# Shaping a minibinder for a PepSY-like protein

Our target was a beta-lactamase-inhibitor-like, PepSY-like domain-containing protein from Methylomonas: MHQLVAPLIVAALTMWITNTSATETITVPDKVRTNVLKRHPQAEELKATGNEVHFKNPLLAISYKTVEGDTKMELFRNNGALFTNKMALEAPSEGLPPELKKALTEQFPGGQIKKAELIVNPNGIGEEYEIHVDVGGTLWHVAGTDNGEITEKIKD

We started from this 68-residue minibinder: MKKKYEYKFTINGKEKKEEELDEEQLKGLKKVLEIHKKFKKNGKVDLDFPSDDGDTQYNYIVTGKEVE

This is the structural model for those sequences.
């Protein structure tokens, strides 16, 4: 028997993609905060950085600082469960697959890779690289695979 | 065969050996090792994977290198 529903006022999440300092517009769900603090009791600056989709999963992106001062980026499912983290590449242009570096050079001549992160599909096969490329002062957010396929290009 | 791959790992901060792992942990470790090998084979990989049912969280840290 199901029923439902009280006509509770449900605030729909509104996603606005503007200049992205909008962590103050997304509240960190209590279950997510509890998950982070259980693993890192001294975490600071816990905030939601936005909604993202990876491997067809809608996810909430979260950042926080560890006691050592490192910034962690984690992705949570809508039910509050951890999906995976984003792993920063220490030397962004050195850490990218050769095929992806070649594709970036071809599509962004003269571009400089400013940041790269790796996301690994925890429930299947696949890796995604998120790269920020600066082309003459214009920043691009680029998504690509280890086989060199660029799957998303967004001017910031 | 002359190139060998040596590594150490932790799961949730505890150093472990492969024979101590259940099937799910071993599956996650193998995935992290594949990434470590692709990612230059030197240095550290730090990845979070949930269990298949989502009830358990595993953090894998692998350090390793290719040796002759």
């Amino acid at each position: 028997m199901h029923q439902l529903v009280a006509p509770l006022i449900v605030a729909a999440l509104t996603m606005w993609i503007t200049n992205t300092s909008a962590t103050e517009t997304i509240t960190v769900p209590d279950k997510v905060r509890t998950n982070v603090l259980k693993r890192h009791p001294q975490a600071e600056e816990l905030k939601a950085t936005g909604n993202e989709v990876h491997f067809k999963n809608p996810l909430l992106a979260i950042s926080y600082k560890t006691v050592e001062g490192d910034t962690k980026m984690e992705l949570f499912r809508n039910n509050g469960a951890l999906f995976t983290n984003k792993m920063a590449l220490e030397a962004p242009s050195e850490g990218l697959p050769p095929e992806l570096k070649k594709a970036l050079t071809e599509q962004f001549p003269g571009g400089q890779i400013k940041k790269a992160e790796l996301i690994v599909n925890p429930n299947g096969i696949g890796e995604e690289y998120e790269i920020h490329v600066d082309v003459g002062g214009t920043l691009w957010h680029v998504a690509g695979t280890d086989n060199g396929e660029i799957t998303e290009k967004i001017k910031d | 065969m002359k190139k060998k791959y040596e590594y150490k790992f932790t799961i949730n901060g505890k150093e472990k050996k492969e024979e101590e792992l259940d099937e799910e942990q071993l599956k996650g470790l193998k995935k992290v090792l594949e990434i470590h090998k692709k990612f230059k084979k030197n240095g550290k990989v730090d990845l979070d994977f949930p269990s298949d049912d989502g009830d358990t969280q595993y953090n894998y840290i692998v350090t390793g290198k290719e040796v002759e």

Let's get our bearings at the site. The binder's second strand made backbone hydrogen bonds to target Thr84 and Asn85, and laid Val45, Leu47 and Phe49 across a nonpolar patch formed by target Met87, Val120 and Pro122. Nearby, the binder's first helix reached target Glu127 and Asp146, and the loop after it met the target around Leu89, Glu94 and Gly95.

All the structures and outcomes here were computed, by predicting each complex and assessing its interface, and none was measured.

## The second strand and the end of the helix

The first mutant, F49W, was expected to be a much weaker binder than the start. Binder Phe49 had rested on target Val120 and Pro122. Tryptophan kept those neighbours and added a hydrogen bond to target Thr84, but binder Leu47 lost target Val120, and binder Phe39 lost target Met87. The bigger ring probably disturbed the surrounding packing.

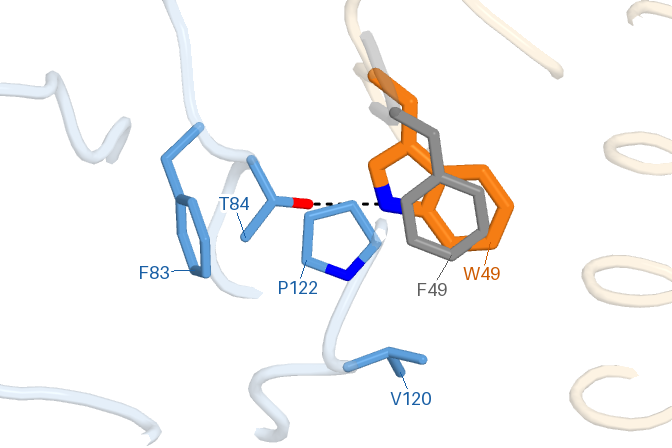
F49W beside target Thr84, Val120 and Pro122, with the old side chain gray, the new one orange and target residues blue. Dashes in these pictures mark polar contacts in a single prediction; the text goes by what most predictions agree on, which may be fewer bonds.

With K38R/K40P, we had what was expected to be a stronger binder, and it became the best design so far. Binder Lys38 had formed salt bridges with target Glu127 and Asp146. Arginine gave up Asp146 but kept Glu127, leaned on target Pro97, and hydrogen-bonded to target Tyr129 and the Gly95 backbone. Its broad guanidinium group suits such a cluster of acceptors. Binder Pro40 touched target Glu94, as the lysine had. This mutant alone could not divide the credit.

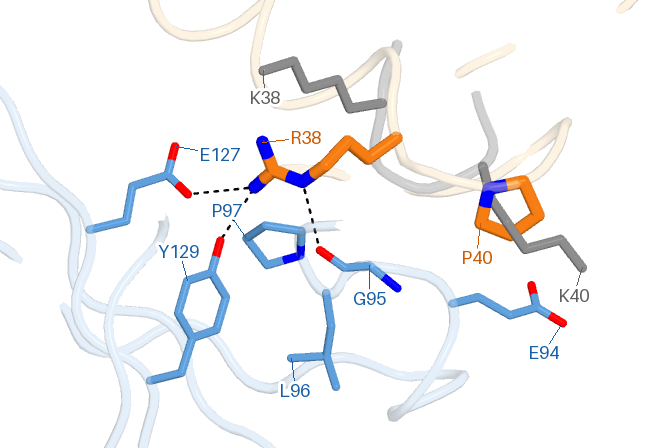
K38R/K40P near target Glu94, Gly95, Pro97, Glu127 and Tyr129, with the old binder laid onto the new pose.

R38N/F49W was expected to bind more weakly than that design. Binder Asn38 lay against target Gly95, Leu96 and Pro97, but this short, neutral side chain lost the bonds to target Glu127 and Tyr129. Binder Trp49 stayed on target Val120 and Pro122, while its neighbour Asp48 lost packing against target Leu82 and Thr84. Either substitution could have contributed.

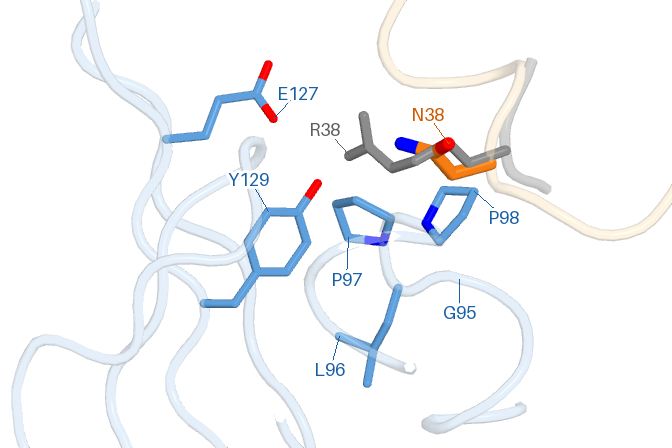
R38N with target Gly95, Leu96, Pro97, Glu127 and Tyr129.

For D48A, the expectation was also a weaker binder. Binder Asp48 had sat near the like charge of target Glu74, so you might have predicted relief. Alanine kept the backbone hydrogen bonds, but no longer pressed against target Leu82 and Thr84. That loss apparently outweighed any benefit from removing the charge.

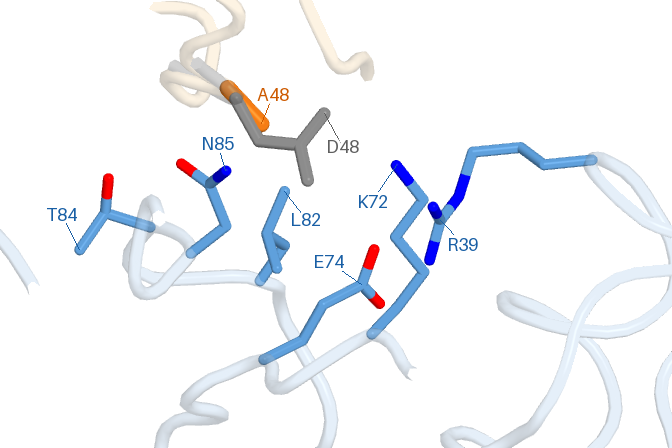
D48A with target Glu74, Leu82, Thr84 and Asn85.

Next came I35F/L47Y/F49W, expected to be a far weaker binder. All the original side chains had converged on target Val120. Enlarging them together may have overcrowded the patch, but the mutant could not be placed reliably on the target, so its contacts were unknown.

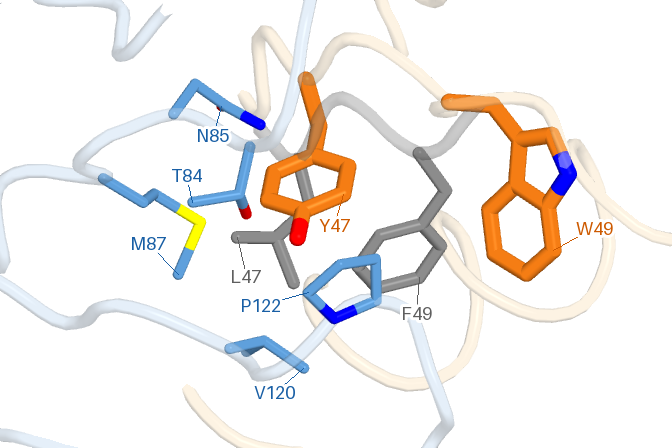
L47Y/F49W with target Met87, Val120 and Pro122.

D48F/F49E/N59Y was likewise expected to bind much more weakly. The binder shifted, and although its Phe48 touched target Glu74, Leu82, Thr84 and Asn85, the backbone hydrogen bonds there disappeared. Binder Glu49 left target Val120 and only grazed Pro122, while binder Tyr59 found target Arg39. The new contacts seemingly could not make up for lost strand pairing and nonpolar packing.

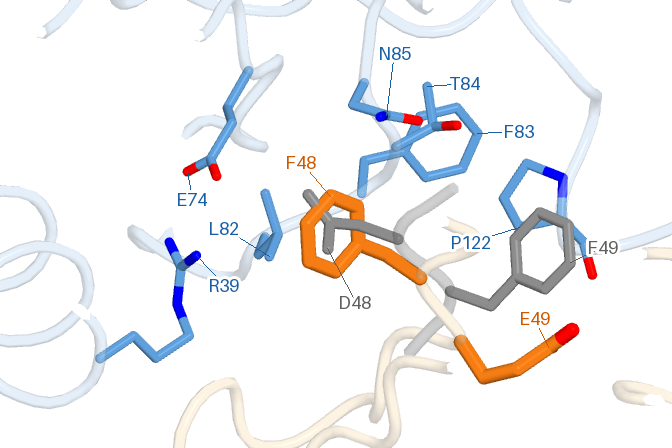
D48F/F49E with target Glu74, Leu82, Thr84, Asn85 and Pro122.

From R38M/F49W/Q57M, a much weaker binder was expected. No trustworthy arrangement emerged, so we could reason only from what was removed. Methionine could not reproduce the polar bonds of binder Arg38, or the hydrogen bond from binder Gln57 to target Asn35, and F49W had already fared badly alone.

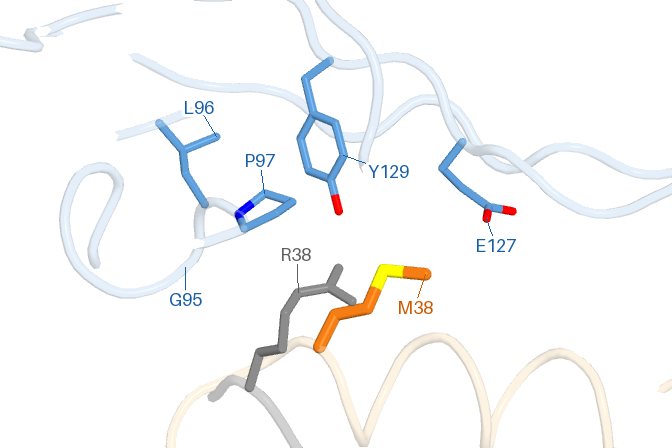
R38M with target Gly95, Pro97, Glu127 and Tyr129.

## Charges around the nonpolar patch

N12D was expected to bind about as well as the best design so far, and was not kept. In a binder loop, Asn12 had touched target Lys38, and aspartate added a salt bridge to it. Such a pair may gain little when water competes for both charges.

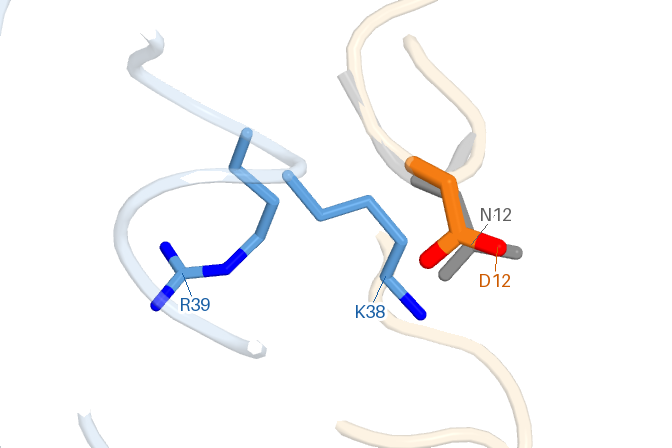
N12D with target Lys38 and Arg39.

The D46F mutant was expected to be a far weaker binder. On the binder's second strand, phenylalanine kept the backbone bond to target Asn85 and touched target Lys72 and Met87, but sacrificed aspartate's salt bridge to Lys72. Binder Phe39 and Pro40 also lost target Met87 and Glu94, respectively. Both the missing charge and the added bulk may have mattered.

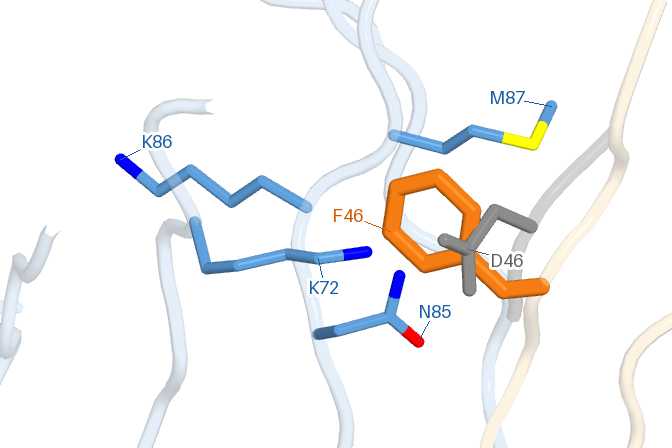
D46F with target Lys72, Asn85 and Met87.

E34K, in the first helix, gave what was expected to be a stronger binder, and joined K38R/K40P in the best design so far. Neither side chain touched the target consistently, so direct contacts did not explain it. Elsewhere, binder Lys31 gained a hydrogen bond to the target Pro122 backbone and binder Ile35 reached target Glu127, while other contacts faded. Perhaps a positive charge better suited a helix facing target Glu127 and Asp146.

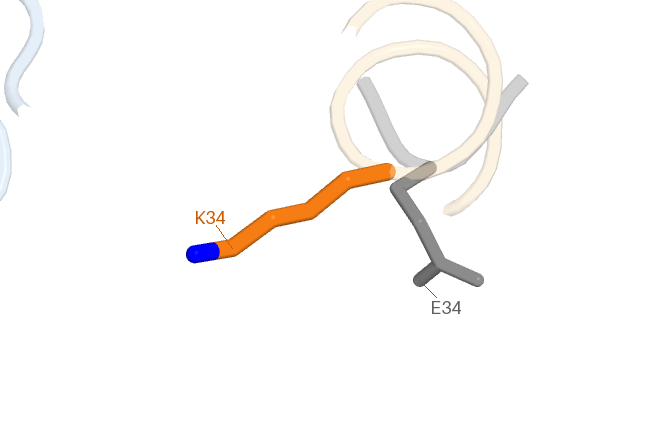
E34K, with no target residue close enough to be drawn.

## The surface around target Val120

I35R/F49Y was expected to bind far more weakly. Binder Arg35 stayed on target Val120, as isoleucine had, and made a salt bridge with target Glu127. But binder Tyr49 slipped off Val120, keeping only target Pro122, and binder Arg38 lost its packing against target Gly95 and Pro97. Added polarity may have been a poor match for this surface.

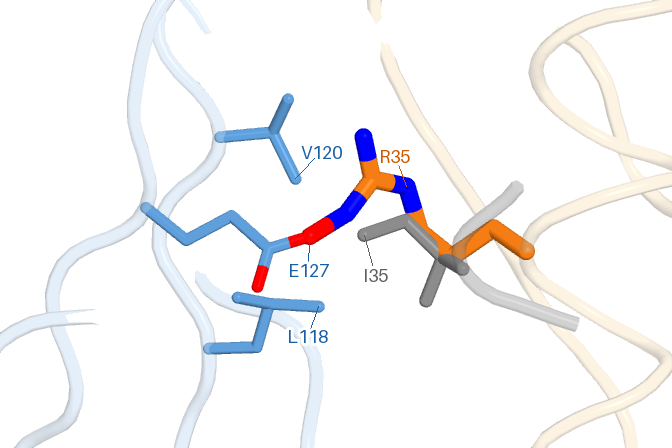
I35R with target Leu118, Val120 and Glu127.

What about F49E alone? It was expected to be a much weaker binder. Where phenylalanine had covered target Val120 and Pro122, glutamate scarcely reached the proline. A carboxylate is costly to strip of water, and this patch presumably offered little in return. A new salt bridge from binder Lys41 to target Glu94 did not rescue it.

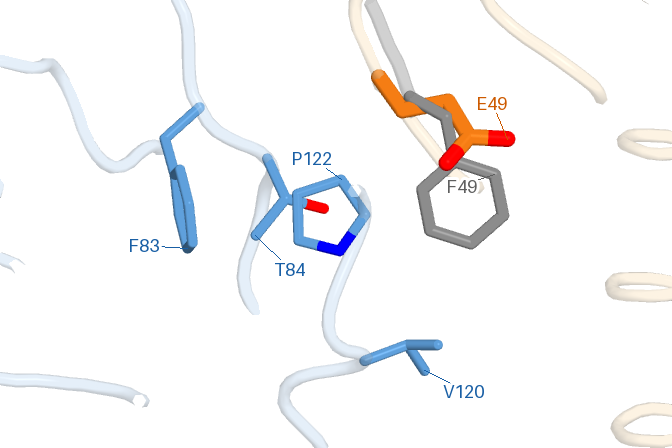
F49E with target Phe83, Thr84, Val120 and Pro122.

## The loops and the adjoining strand

With R38K/P40R, the design was expected to be a weaker binder. Binder Lys38 paired with target Glu127 and Asp146 again, but lacked arginine's contacts with target Gly95, Pro97 and Tyr129. Binder Arg40 left target Glu94 and found no lasting partner. Positive charge alone did not appear to be enough here.

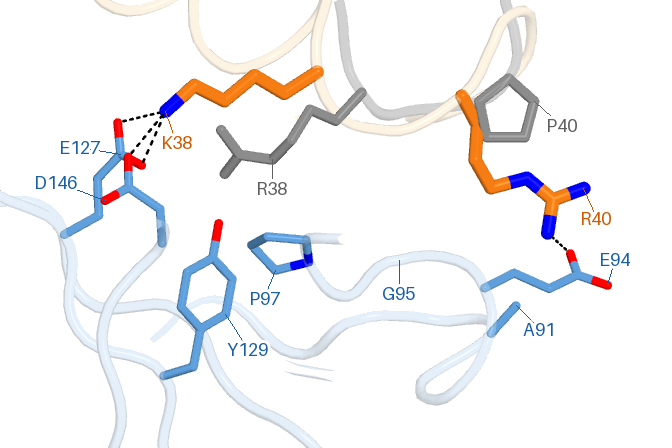
R38K/P40R with target Glu94, Gly95, Glu127, Tyr129 and Asp146.

F39H/D46S/F49M was also expected to bind more weakly. Binder His39 preserved phenylalanine's contacts with target Met87, Leu89 and Gly95. Binder Ser46, however, lost the salt bridge to target Lys72, and binder Met49 lost target Val120. Those losses on the strand were plausible causes, though neither was isolated.

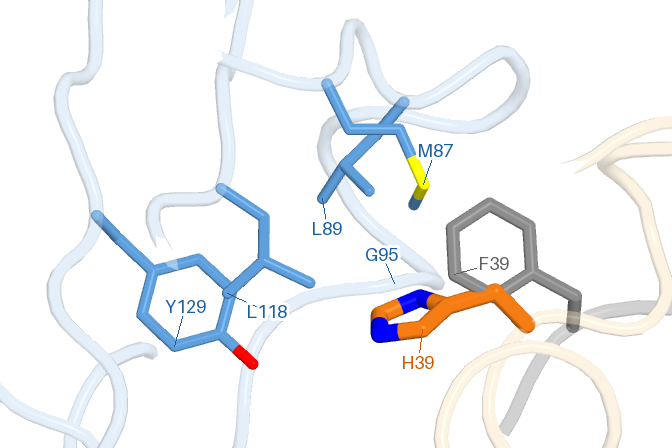
F39H with target Met87, Leu89 and Gly95.

For P40F/D46T/L47M, a far weaker binder was expected. Binder Phe40 exchanged target Glu94 for Leu89 and Glu90, binder Thr46 lost the salt bridge to target Lys72, and binder Met47 kept leucine's partners. Binder Arg38 also lost target Pro97 and a hydrogen bond to the Gly95 backbone, suggesting that the disturbance spread to the helix.

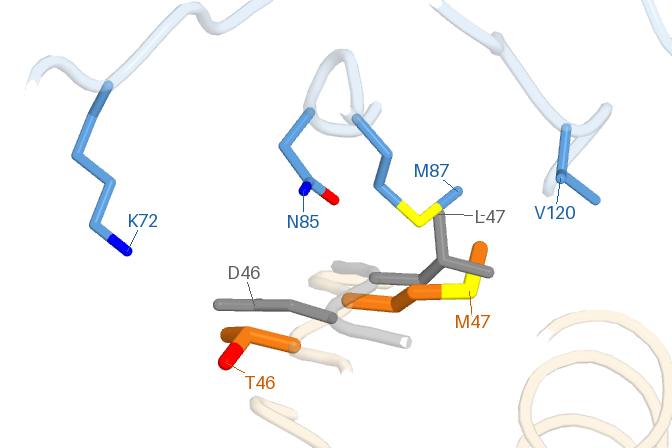
D46T/L47M with target Lys72, Asn85, Met87 and Val120.

P40H by itself was expected to be a weaker binder. Proline had touched target Glu94, whereas histidine made no persistent contact. Because proline restricts its own backbone, its value may also have lain in shaping the binder's loop.

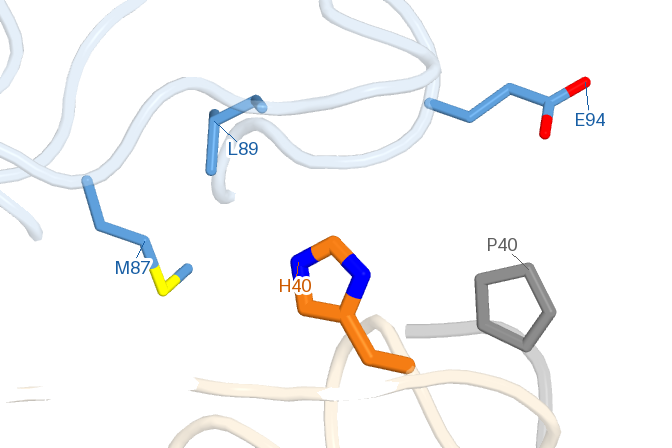
P40H with target Met87, Leu89 and Glu94.

D48Y left the expected binding about unchanged, and was not carried forward. Tyrosine removed the like charge near target Glu74, kept the backbone bonds and the contact with target Leu82, touched target Arg39 and hydrogen-bonded to target His40. Losses elsewhere, including binder Gln57's bond to target Asn35, may have offset this. Set beside alanine, it suggested that reaching Leu82 was useful.

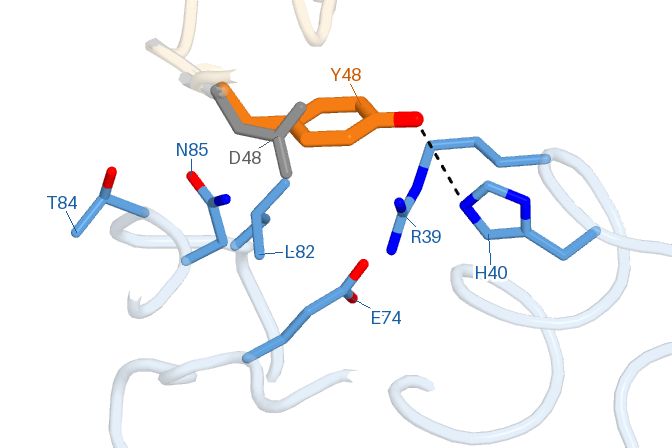
D48Y with target Arg39, His40, Glu74, Leu82 and Asn85.

N12D/F39Q/G54E was expected to be a stronger binder, and all its substitutions were kept. Binder Gln39 gave up phenylalanine's packing against target Met87 and Leu89 but hydrogen-bonded to the target Gly95 backbone. Binder Glu54 formed a salt bridge with target Arg77, where glycine had had no regular partner. Binder Pro40 moved from target Glu94 to Ala91, and binder Lys44 gained a backbone bond to target Glu90. Binder position 12 had no stable contact before or after, and N12D had earlier been neutral, so the gain probably came from F39Q, G54E or both.

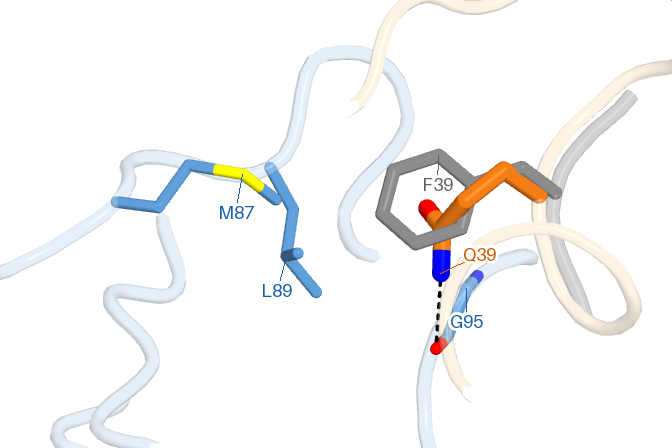
F39Q with target Met87, Leu89 and Gly95.

## The whole interface

That mutant was the best overall. It carried N12D/E34K/K38R/F39Q/K40P/G54E, had a confidently predicted interface, and was expected to be a much stronger binder than the start.

Its sequence was: MKKKYEYKFTIDGKEKKEEELDEEQLKGLKKVLKIHKRQPKNGKVDLDFPSDDEDTQYNYIVTGKEVE

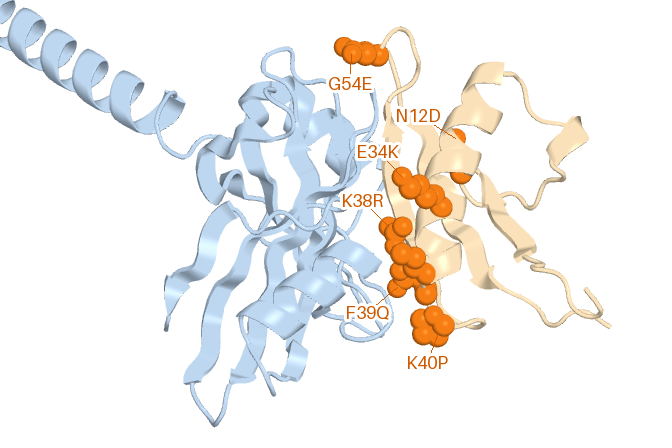
The final complex, with the target pale blue, the binder pale orange and side chains that differ from the start as orange spheres.

So what did this target want? The predictions favored a binder strand whose backbone at positions 46 and 48 paired with target Thr84 and Asn85, with nonpolar binder Ile35, Val45, Leu47 and Phe49 covering target Met87, Val120 and Pro122. Phenylalanine at 49 was the clearest preference: tryptophan and glutamate each fared far worse alone, and every combination replacing it also lost ground. Aspartate was favored at binder position 46, although its salt bridge to target Lys72 was absent from the final model, while position 48 accepted aspartate or tyrosine.

Around that patch, the predictions favored binder Arg38 against target Glu127 and Tyr129, proline at 40, and lysine at 34, which also paired with Glu127 in the final model. Binder Gln39 and Glu54, facing target Gly95 and Arg77, were supported only in combination. The things to avoid were extra bulk or charge on the nonpolar patch, trimming binder position 48 to alanine, and gaining a new contact at the expense of the packing around it.